Minibinder substitutions against an Oxynema nuclease

The binder covers two neighbouring stretches of a nuclease from Oxynema: a loop of aromatic, polar and acidic residues, and a region where another aromatic loop runs between helices bearing charged side chains. The structures and the effects on binding described here are all computer predictions, not measurements.

Target sequence: MSDLSLNEIVDQLRELTRDLYWFSESDYAWEVRILPEATIAPETVRQQSQKPANAEIETVEFDPFFQRAVEEKDWYGDRERETVGRYRQLVQFLQENLHDLIVYRVGAIEVEIFVFGKTKTGEVVGLNTISVET

Starting binder, 75 residues: GLREFVEELEEALKLPPREFYEELERLYEKYSGNPKVVKALRRLLRARMGGDTEEEAMKELYKLAREIIEEFKAQ

The predicted pose of the binder on its target:
């Protein structure tokens, strides 16, 4: 199998996240971000963020961040199990096609979440959403 | 319409947790043609995945439902 191109990765991320939402009180969609500068760093996150320059940036490891999303719990019904299946597919896709996966959380209350990784040719690609944490 | 949805959600809050969640699923189907209501119900249906225990998840779900009712009434 050949590796996916950047455009193919982006197209598949958009499909994998269609109508997929993070676990918060708000209904913010995942948005795909493309950062050809090839650096995954807090400064890059700062440039993508809508938060003030002094907002805190927290780094979270990729696997722990998604652990709750991919875990089926015994009280889950069909809807929750479908969501877990969707997140398992997304996580698998990210792990198979990107490396150096990392999560950034920016600010408070309406926390910006950035999930970034690098393609095999060095482009930074990722996902962004907002988590309402009050 | 929206008034009917708010009334149904208010009544649903009186239900014990399993019945409450089942009622939310029914409302999601009933109001599938109303984007504003669908958006609110998606928020509620996701909340059950947010807790470490079923009790925590349902507590947050009831809280969110009350907040959504107040949001709709404030419009």
């Amino acid at each position: 199998m050949s590796d996916l191109s950047l455009n193919e990765i982006v197209d598949q991320l958009r499909e994998l996240t269609r109508d997929l939402y993070w676990f918060s009180e708000s209904d913010y969609a995942w948005e795909v971000r493309i950062l050809p500068e090839a650096t995954i760093a807090p400064e890059t996150v700062r440039q993508q963020s809508q938060k003030p320059a002094n907002a805190e940036i927290e780094t979270v490891e990729f696997d722990p961040f998604f652990q709750r999303a991919v875990e089926e719990k015994d009280w889950y019904g069909d809807r929750e199990r479908e969501t877990v299946g969707r997140y398992r597919q997304l996580v698998q896709f990210l792990q198979e096609n990107l490396h150096d996966l990392i999560v950034y959380r920016v600010g408070a209350i309406e926390v910006e979440i950035f999930v970034f990784g690098k393609t095999k040719t060095g482009e930074v690609v990722g996902l962004n959403t907002i988590s309402v944490e009050t | 319409g929206l008034r009917e949805f708010v009334e149904e959600l208010e009544e649903a809050l009186k239900l014990p947790p399993r019945e409450f969640y089942e009622e939310l699923e029914r409302l999601y189907e009933k109001y599938s043609g109303n984007p504003k209501v669908v958006k609110a119900l998606r928020r509620l249906l996701r909340a059950r995945m947010g807790g470490d225990t079923e009790e925590e998840a349902m507590k947050e779900l009831y809280k969110l439902a009350r907040e959504i009712i107040e949001e709709f009434k404030a419009q």

Each variant is built on the parent, the best design so far, and compared with it. Substitutions always refer to the binder.

E54S shortens a glutamate in binder helix 4 that packs against target W75. The modelled interaction gets much weaker, and no reliable pose emerges. Serine may be too short to cover the tryptophan ring. The parent stays.

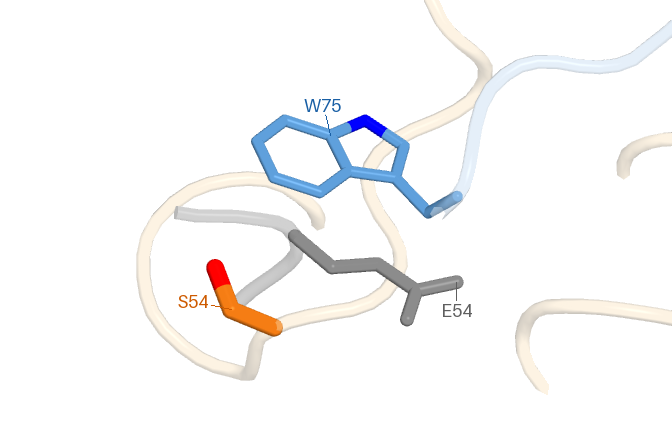
E54S overlaid on the parent's pose near target W75, with the old side chain gray, the new one orange and target residues blue. The close-ups each come from a single predicted structure, whose polar contacts are dashed; the description keeps to bonds found in a majority of the models.

Y28F removes the hydroxyl from a helix 2 tyrosine lying against target R79. The modelled interaction is essentially unchanged. Phenylalanine rests on the same arginine, suggesting that the hydroxyl is dispensable. The substitution is not kept.

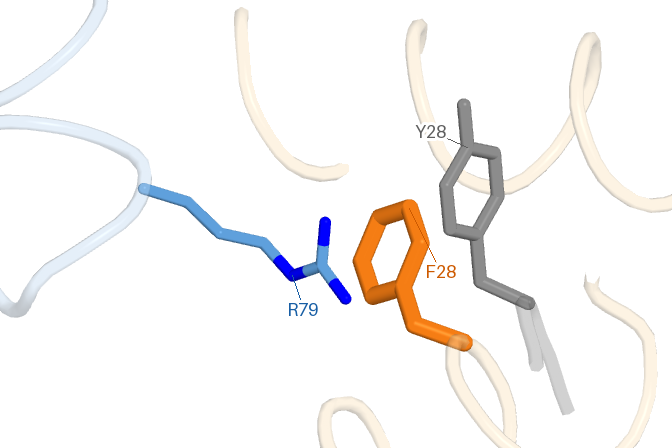
Y28F beside target R79.

A57Y puts a large ring in place of a helix 4 alanine that only grazes target W75. The modelled interaction weakens, and the variant is dropped. Its pose is uncertain, but crowding beside the tryptophan is a plausible cause.

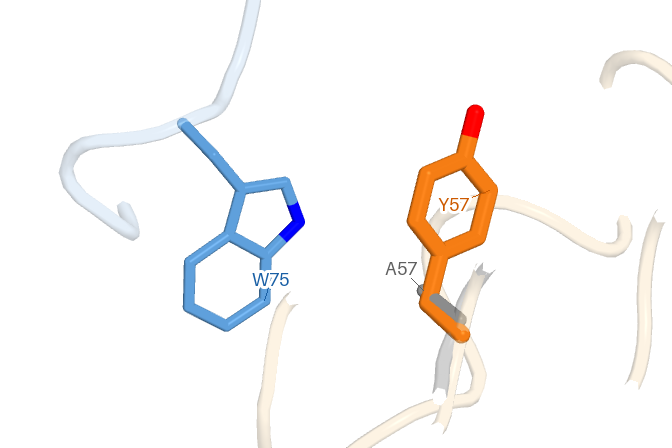
A57Y beside target W75.

E54V exchanges the glutamate on target W75 for a branched hydrophobic residue. The result is a much weaker modelled interaction, with no dependable pose. Hydrophobicity alone apparently cannot replace the glutamate's reach or charge, and the parent stands.

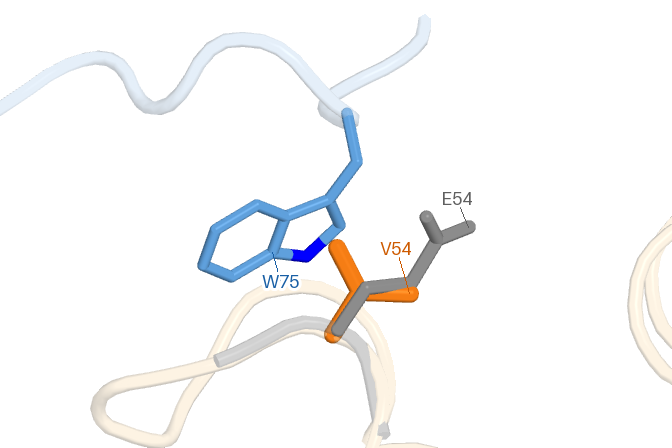
E54V overlaid on the parent's pose near target W75.

L45N makes a helix 3 leucine polar where it touches target R79. The modelled interaction holds about level. Asparagine still packs on R79, although binder D52 loses its salt bridge to target K73. The position seems not to require a hydrophobic residue, but the parent keeps its leucine.

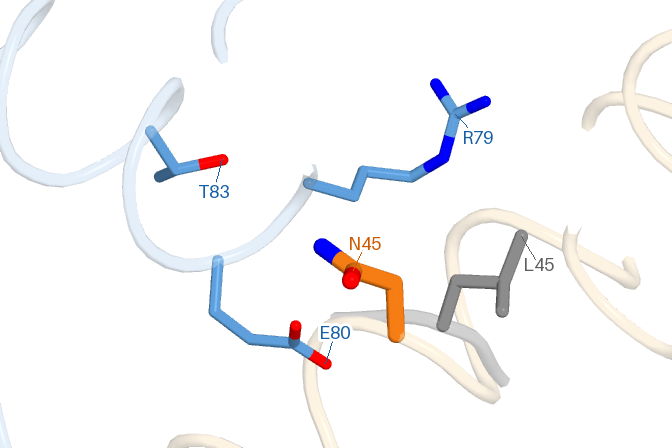
L45N with target R79, E80 and T83.

M49T replaces a helix 3 methionine nestled among target F23, Y76, E80 and T83. The modelled interaction becomes far weaker, and the binder cannot be placed with confidence. Threonine probably falls short of filling a pocket that a long, flexible side chain can reach into. Methionine stays.

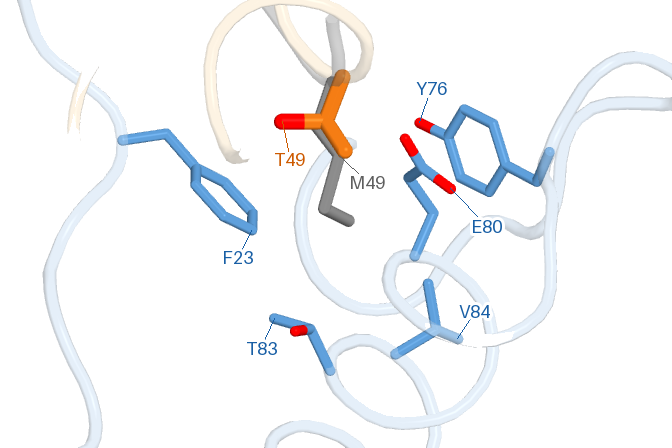
M49T with target F23, Y76, E80, T83 and V84.

E54R reverses the charge of the glutamate against target W75 while keeping a long side chain. This greatly weakens the modelled interaction and leaves no trustworthy pose, so it is discarded. Length is evidently not enough; the glutamate's negative charge or particular shape may matter.

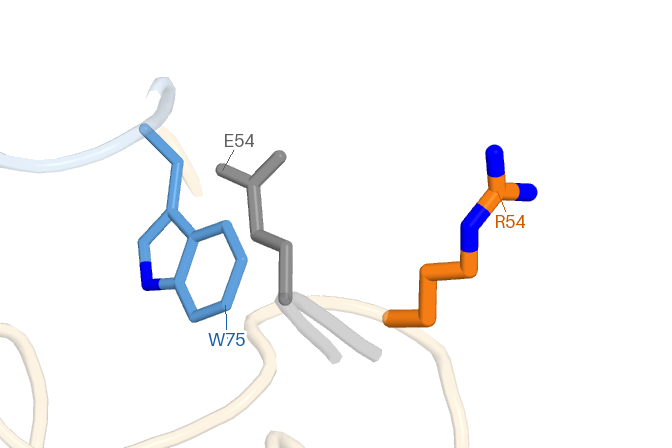
E54R overlaid on the parent's pose near target W75.

R46N/G50L changes two positions in helix 3. The arginine packs on target Y21, forms a salt bridge with target D27 and hydrogen-bonds to the backbone of target W22 and S26, while the glycine's backbone bonds to target R68. The modelled interaction gets stronger, and this variant becomes the parent. N46 now packs on target F23, and L50 contacts target F23 and S24 while keeping the bond to R68. Binder G51 also bonds to R68, and binder A57 settles against target W75. Better coverage of F23 may outweigh the lost arginine contacts, though neither substitution can be credited alone.

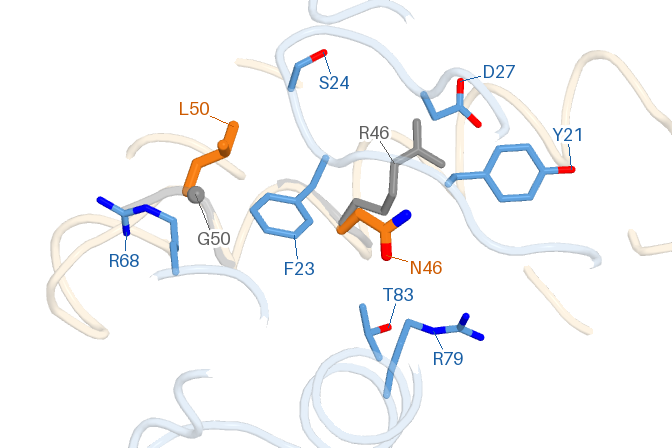
R46N/G50L with target Y21, F23, S24, D27 and R68.

M49E/A57W puts an acid in place of the methionine among target F23, Y76, E80 and T83, and a tryptophan in place of the alanine on target W75. The modelled interaction is much weaker, with no reliable pose, and the pair is dropped. A charge beside target E80 and crowding at W75 could each contribute.

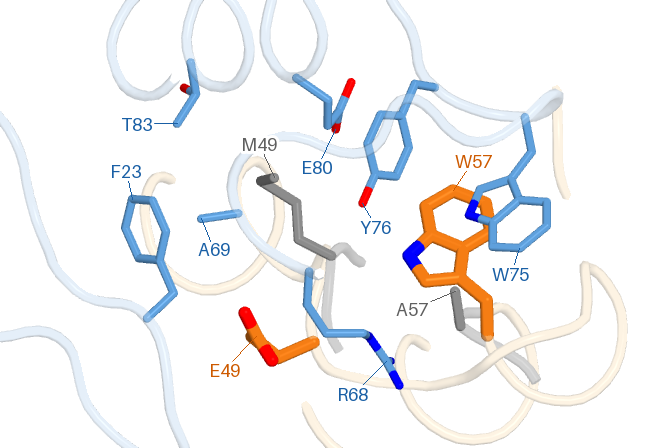
M49E/A57W with target F23, W75, Y76, E80 and T83.

K39L/D52Y replaces two salt-bridging residues, a helix 3 lysine paired with target D27 and a loop aspartate paired with target R68. Together they weaken the modelled interaction and are not kept. L39 makes no consistent target contact. Y52 packs on R68 and hydrogen-bonds to it, but binder G51 loses its bond to that arginine. Losing either charge pair could be responsible.

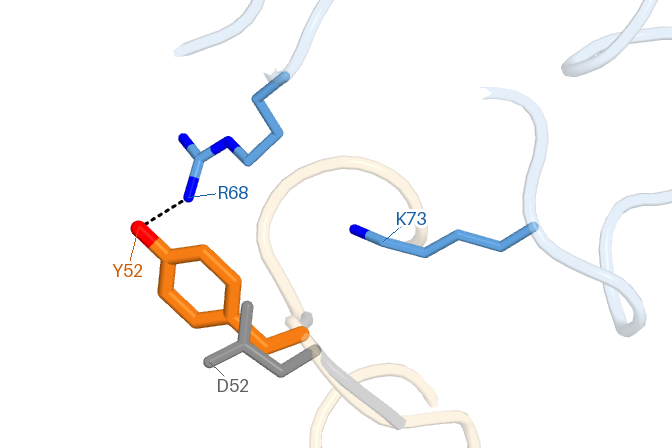
D52Y with target R68 and K73.

M49D introduces a short acid where methionine contacts target F23, Y76, E80 and T83. The modelled interaction weakens sharply, no convincing pose is found, and the parent remains. Like the other replacements here, aspartate probably cannot supply the nonpolar packing, and it may also repel target E80.

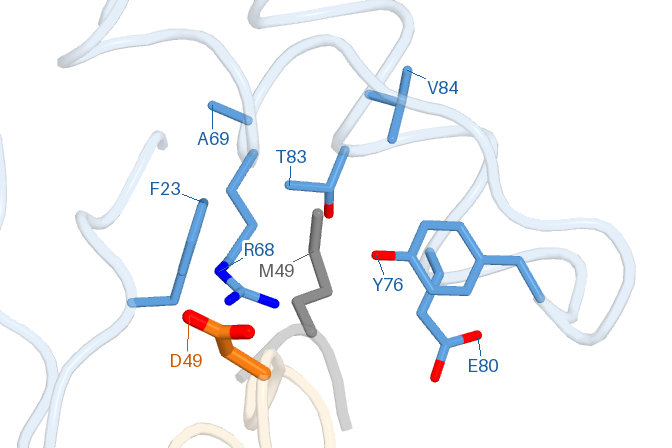
M49D overlaid on the parent's pose among target F23, Y76, E80 and T83.

E25N removes the charge from a helix 2 glutamate that packs on target R79 and forms a salt bridge with it. There is little change in the modelled interaction. Asparagine hydrogen-bonds to R79, which seems an adequate replacement for the charge pair. The parent retains glutamate.

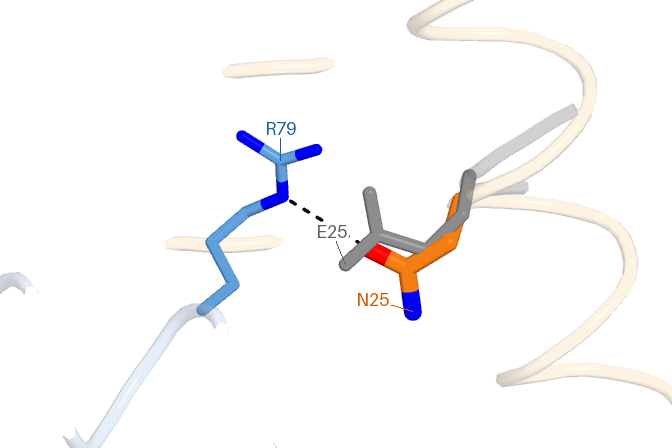
E25N beside target R79.

L45E places an acid where leucine rests on target R79. The modelled interaction gets weaker, so leucine stays. The glutamate keeps that packing and adds a salt bridge to R79 and a hydrogen bond to target T83, while binder R48 loses its packing on target W75. Since neutral asparagine is tolerated, the cost may come from partly burying a charge near target E80.

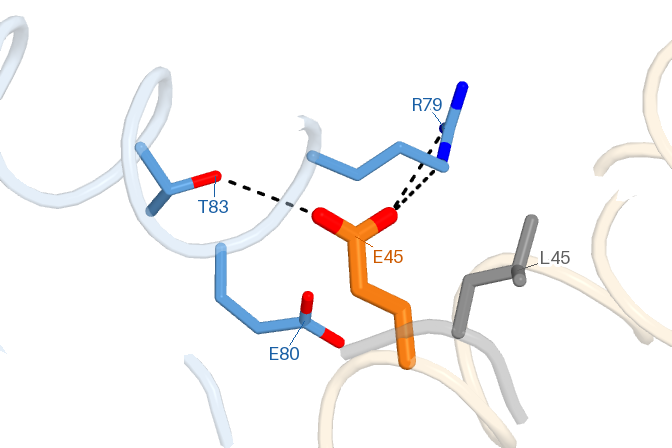
L45E with target R79, E80 and T83.

E25D/N46I shortens the glutamate paired with target R79 and makes the asparagine on target F23 hydrophobic. A weaker modelled interaction follows, and the parent is unchanged. D25 keeps the salt bridge, and I46 packs on target Y21, F23 and D27. However, binder R43, R48 and G51 lose contacts with target S26, W75 and R68, respectively. The binder may sit slightly differently, through either substitution.

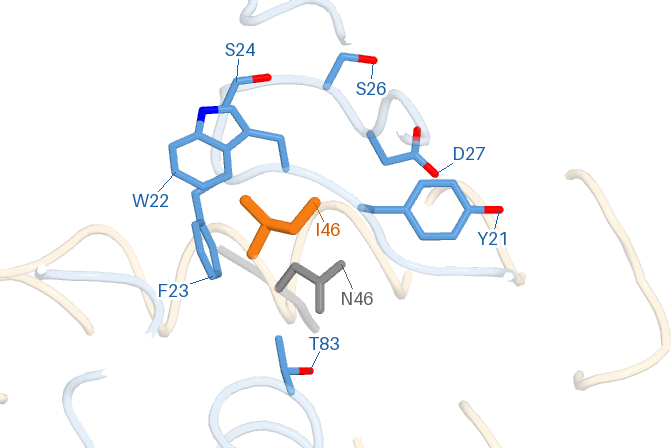
N46I with target Y21, F23 and D27.

L44I swaps a helix 3 leucine that has no persistent target contact for its isomer. The modelled interaction strengthens, making this the new parent. Isoleucine has no persistent contact either, so the interface does not explain the gain; altered packing within the binder is one possibility.

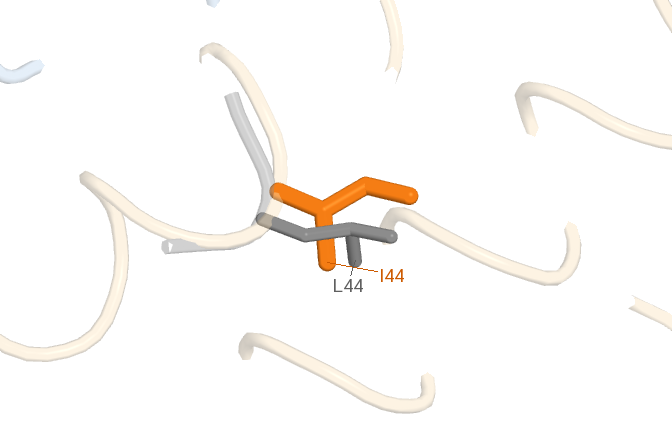
L44I, with no target residue close enough to be drawn.

E25M/D52P replaces the acids that form salt bridges with target R79 and R68. The modelled interaction comes out weaker, and both acids stay. M25 packs on R79, P52 only brushes target K73 and W75, and binder L50 loses its backbone bond to R68. The loss of polar partners for the arginines, or a stiffer loop, may account for this, but the two substitutions cannot be separated.

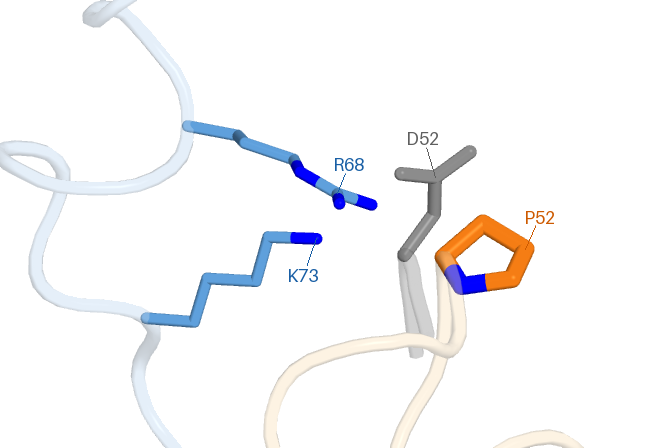
D52P with target R68 and K73.

R48H changes a helix 3 arginine that packs on target W75 and E80, bonds to the W75 backbone and forms a salt bridge with E80. The modelled interaction grows stronger, and the variant takes over as parent. Histidine packs on both residues, hydrogen-bonds to E80 and has a backbone-mediated bond with W75. Binder Y21 gains packing on target G77 and E80, although binder R43 and L45 lose contacts. The compact ring may let helix 2 fit more closely on this side.

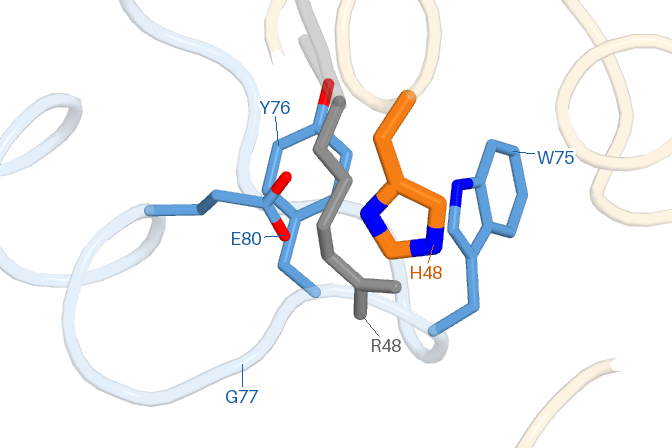
R48H with target W75, Y76, G77 and E80.

E54P puts proline in place of the glutamate against target W75. The modelled interaction is far weaker, and the parent stands. Proline still packs on W75, so touching the ring is not sufficient. Binder Y21 loses its packing on target G77 and E80, while binder K39 and R43 gain contacts on the target's acidic loop. Taken with the other replacements, this suggests that the glutamate helps set the binder's local shape or orientation.

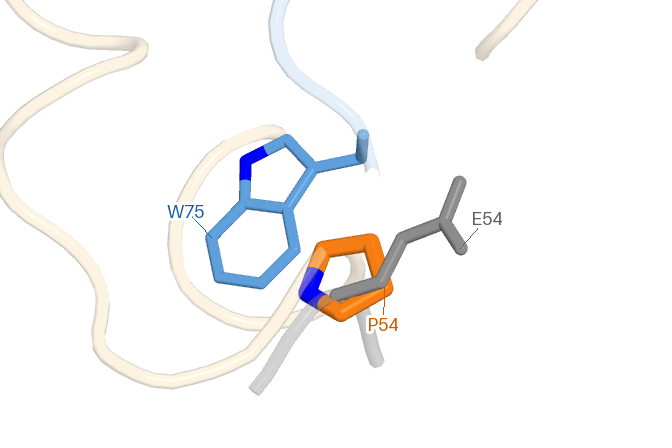
E54P beside target W75.

The best design carries L44I/R46N/R48H/G50L. Its modelled interaction is much stronger than that of the starting binder, and its interface is predicted with confidence.

Final sequence: GLREFVEELEEALKLPPREFYEELERLYEKYSGNPKVVKALRRILNAHMLGDTEEEAMKELYKLAREIIEEFKAQ

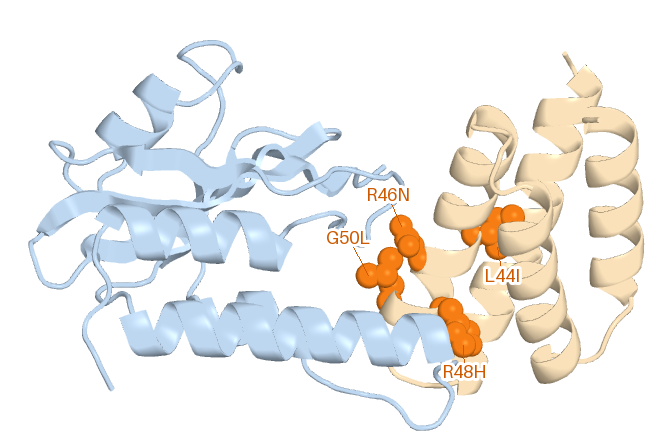
The final complex, with the target pale blue, the binder pale orange and side chains that differ from the start as orange spheres.

The predictions favor a binder centred on M49, whose long nonpolar side chain sits among target F23, Y76, E80 and T83. Target F23 is further covered by binder N46 and L50, favored as a pair. At target W75, the preferred residues are glutamate at binder position 54, compact histidine at 48 and small alanine at 57. Behind the interface, isoleucine is favored over leucine at 44.

Around this core, binder Y21 bonds to target E80, R42 pairs with target D27, and D52 joins the backbone of residues 50 and 51 in holding target R68, though none of Y21, R42 and D52 is tested alone. The surface facing target R79 is more forgiving, accepting glutamate or asparagine at binder position 25, tyrosine or phenylalanine at 28, and leucine or asparagine at 45. The predictions argue against short polar or acidic residues at 49, replacing E54, a bulky ring at 57, and glutamate at 45, even though it makes an extra salt bridge.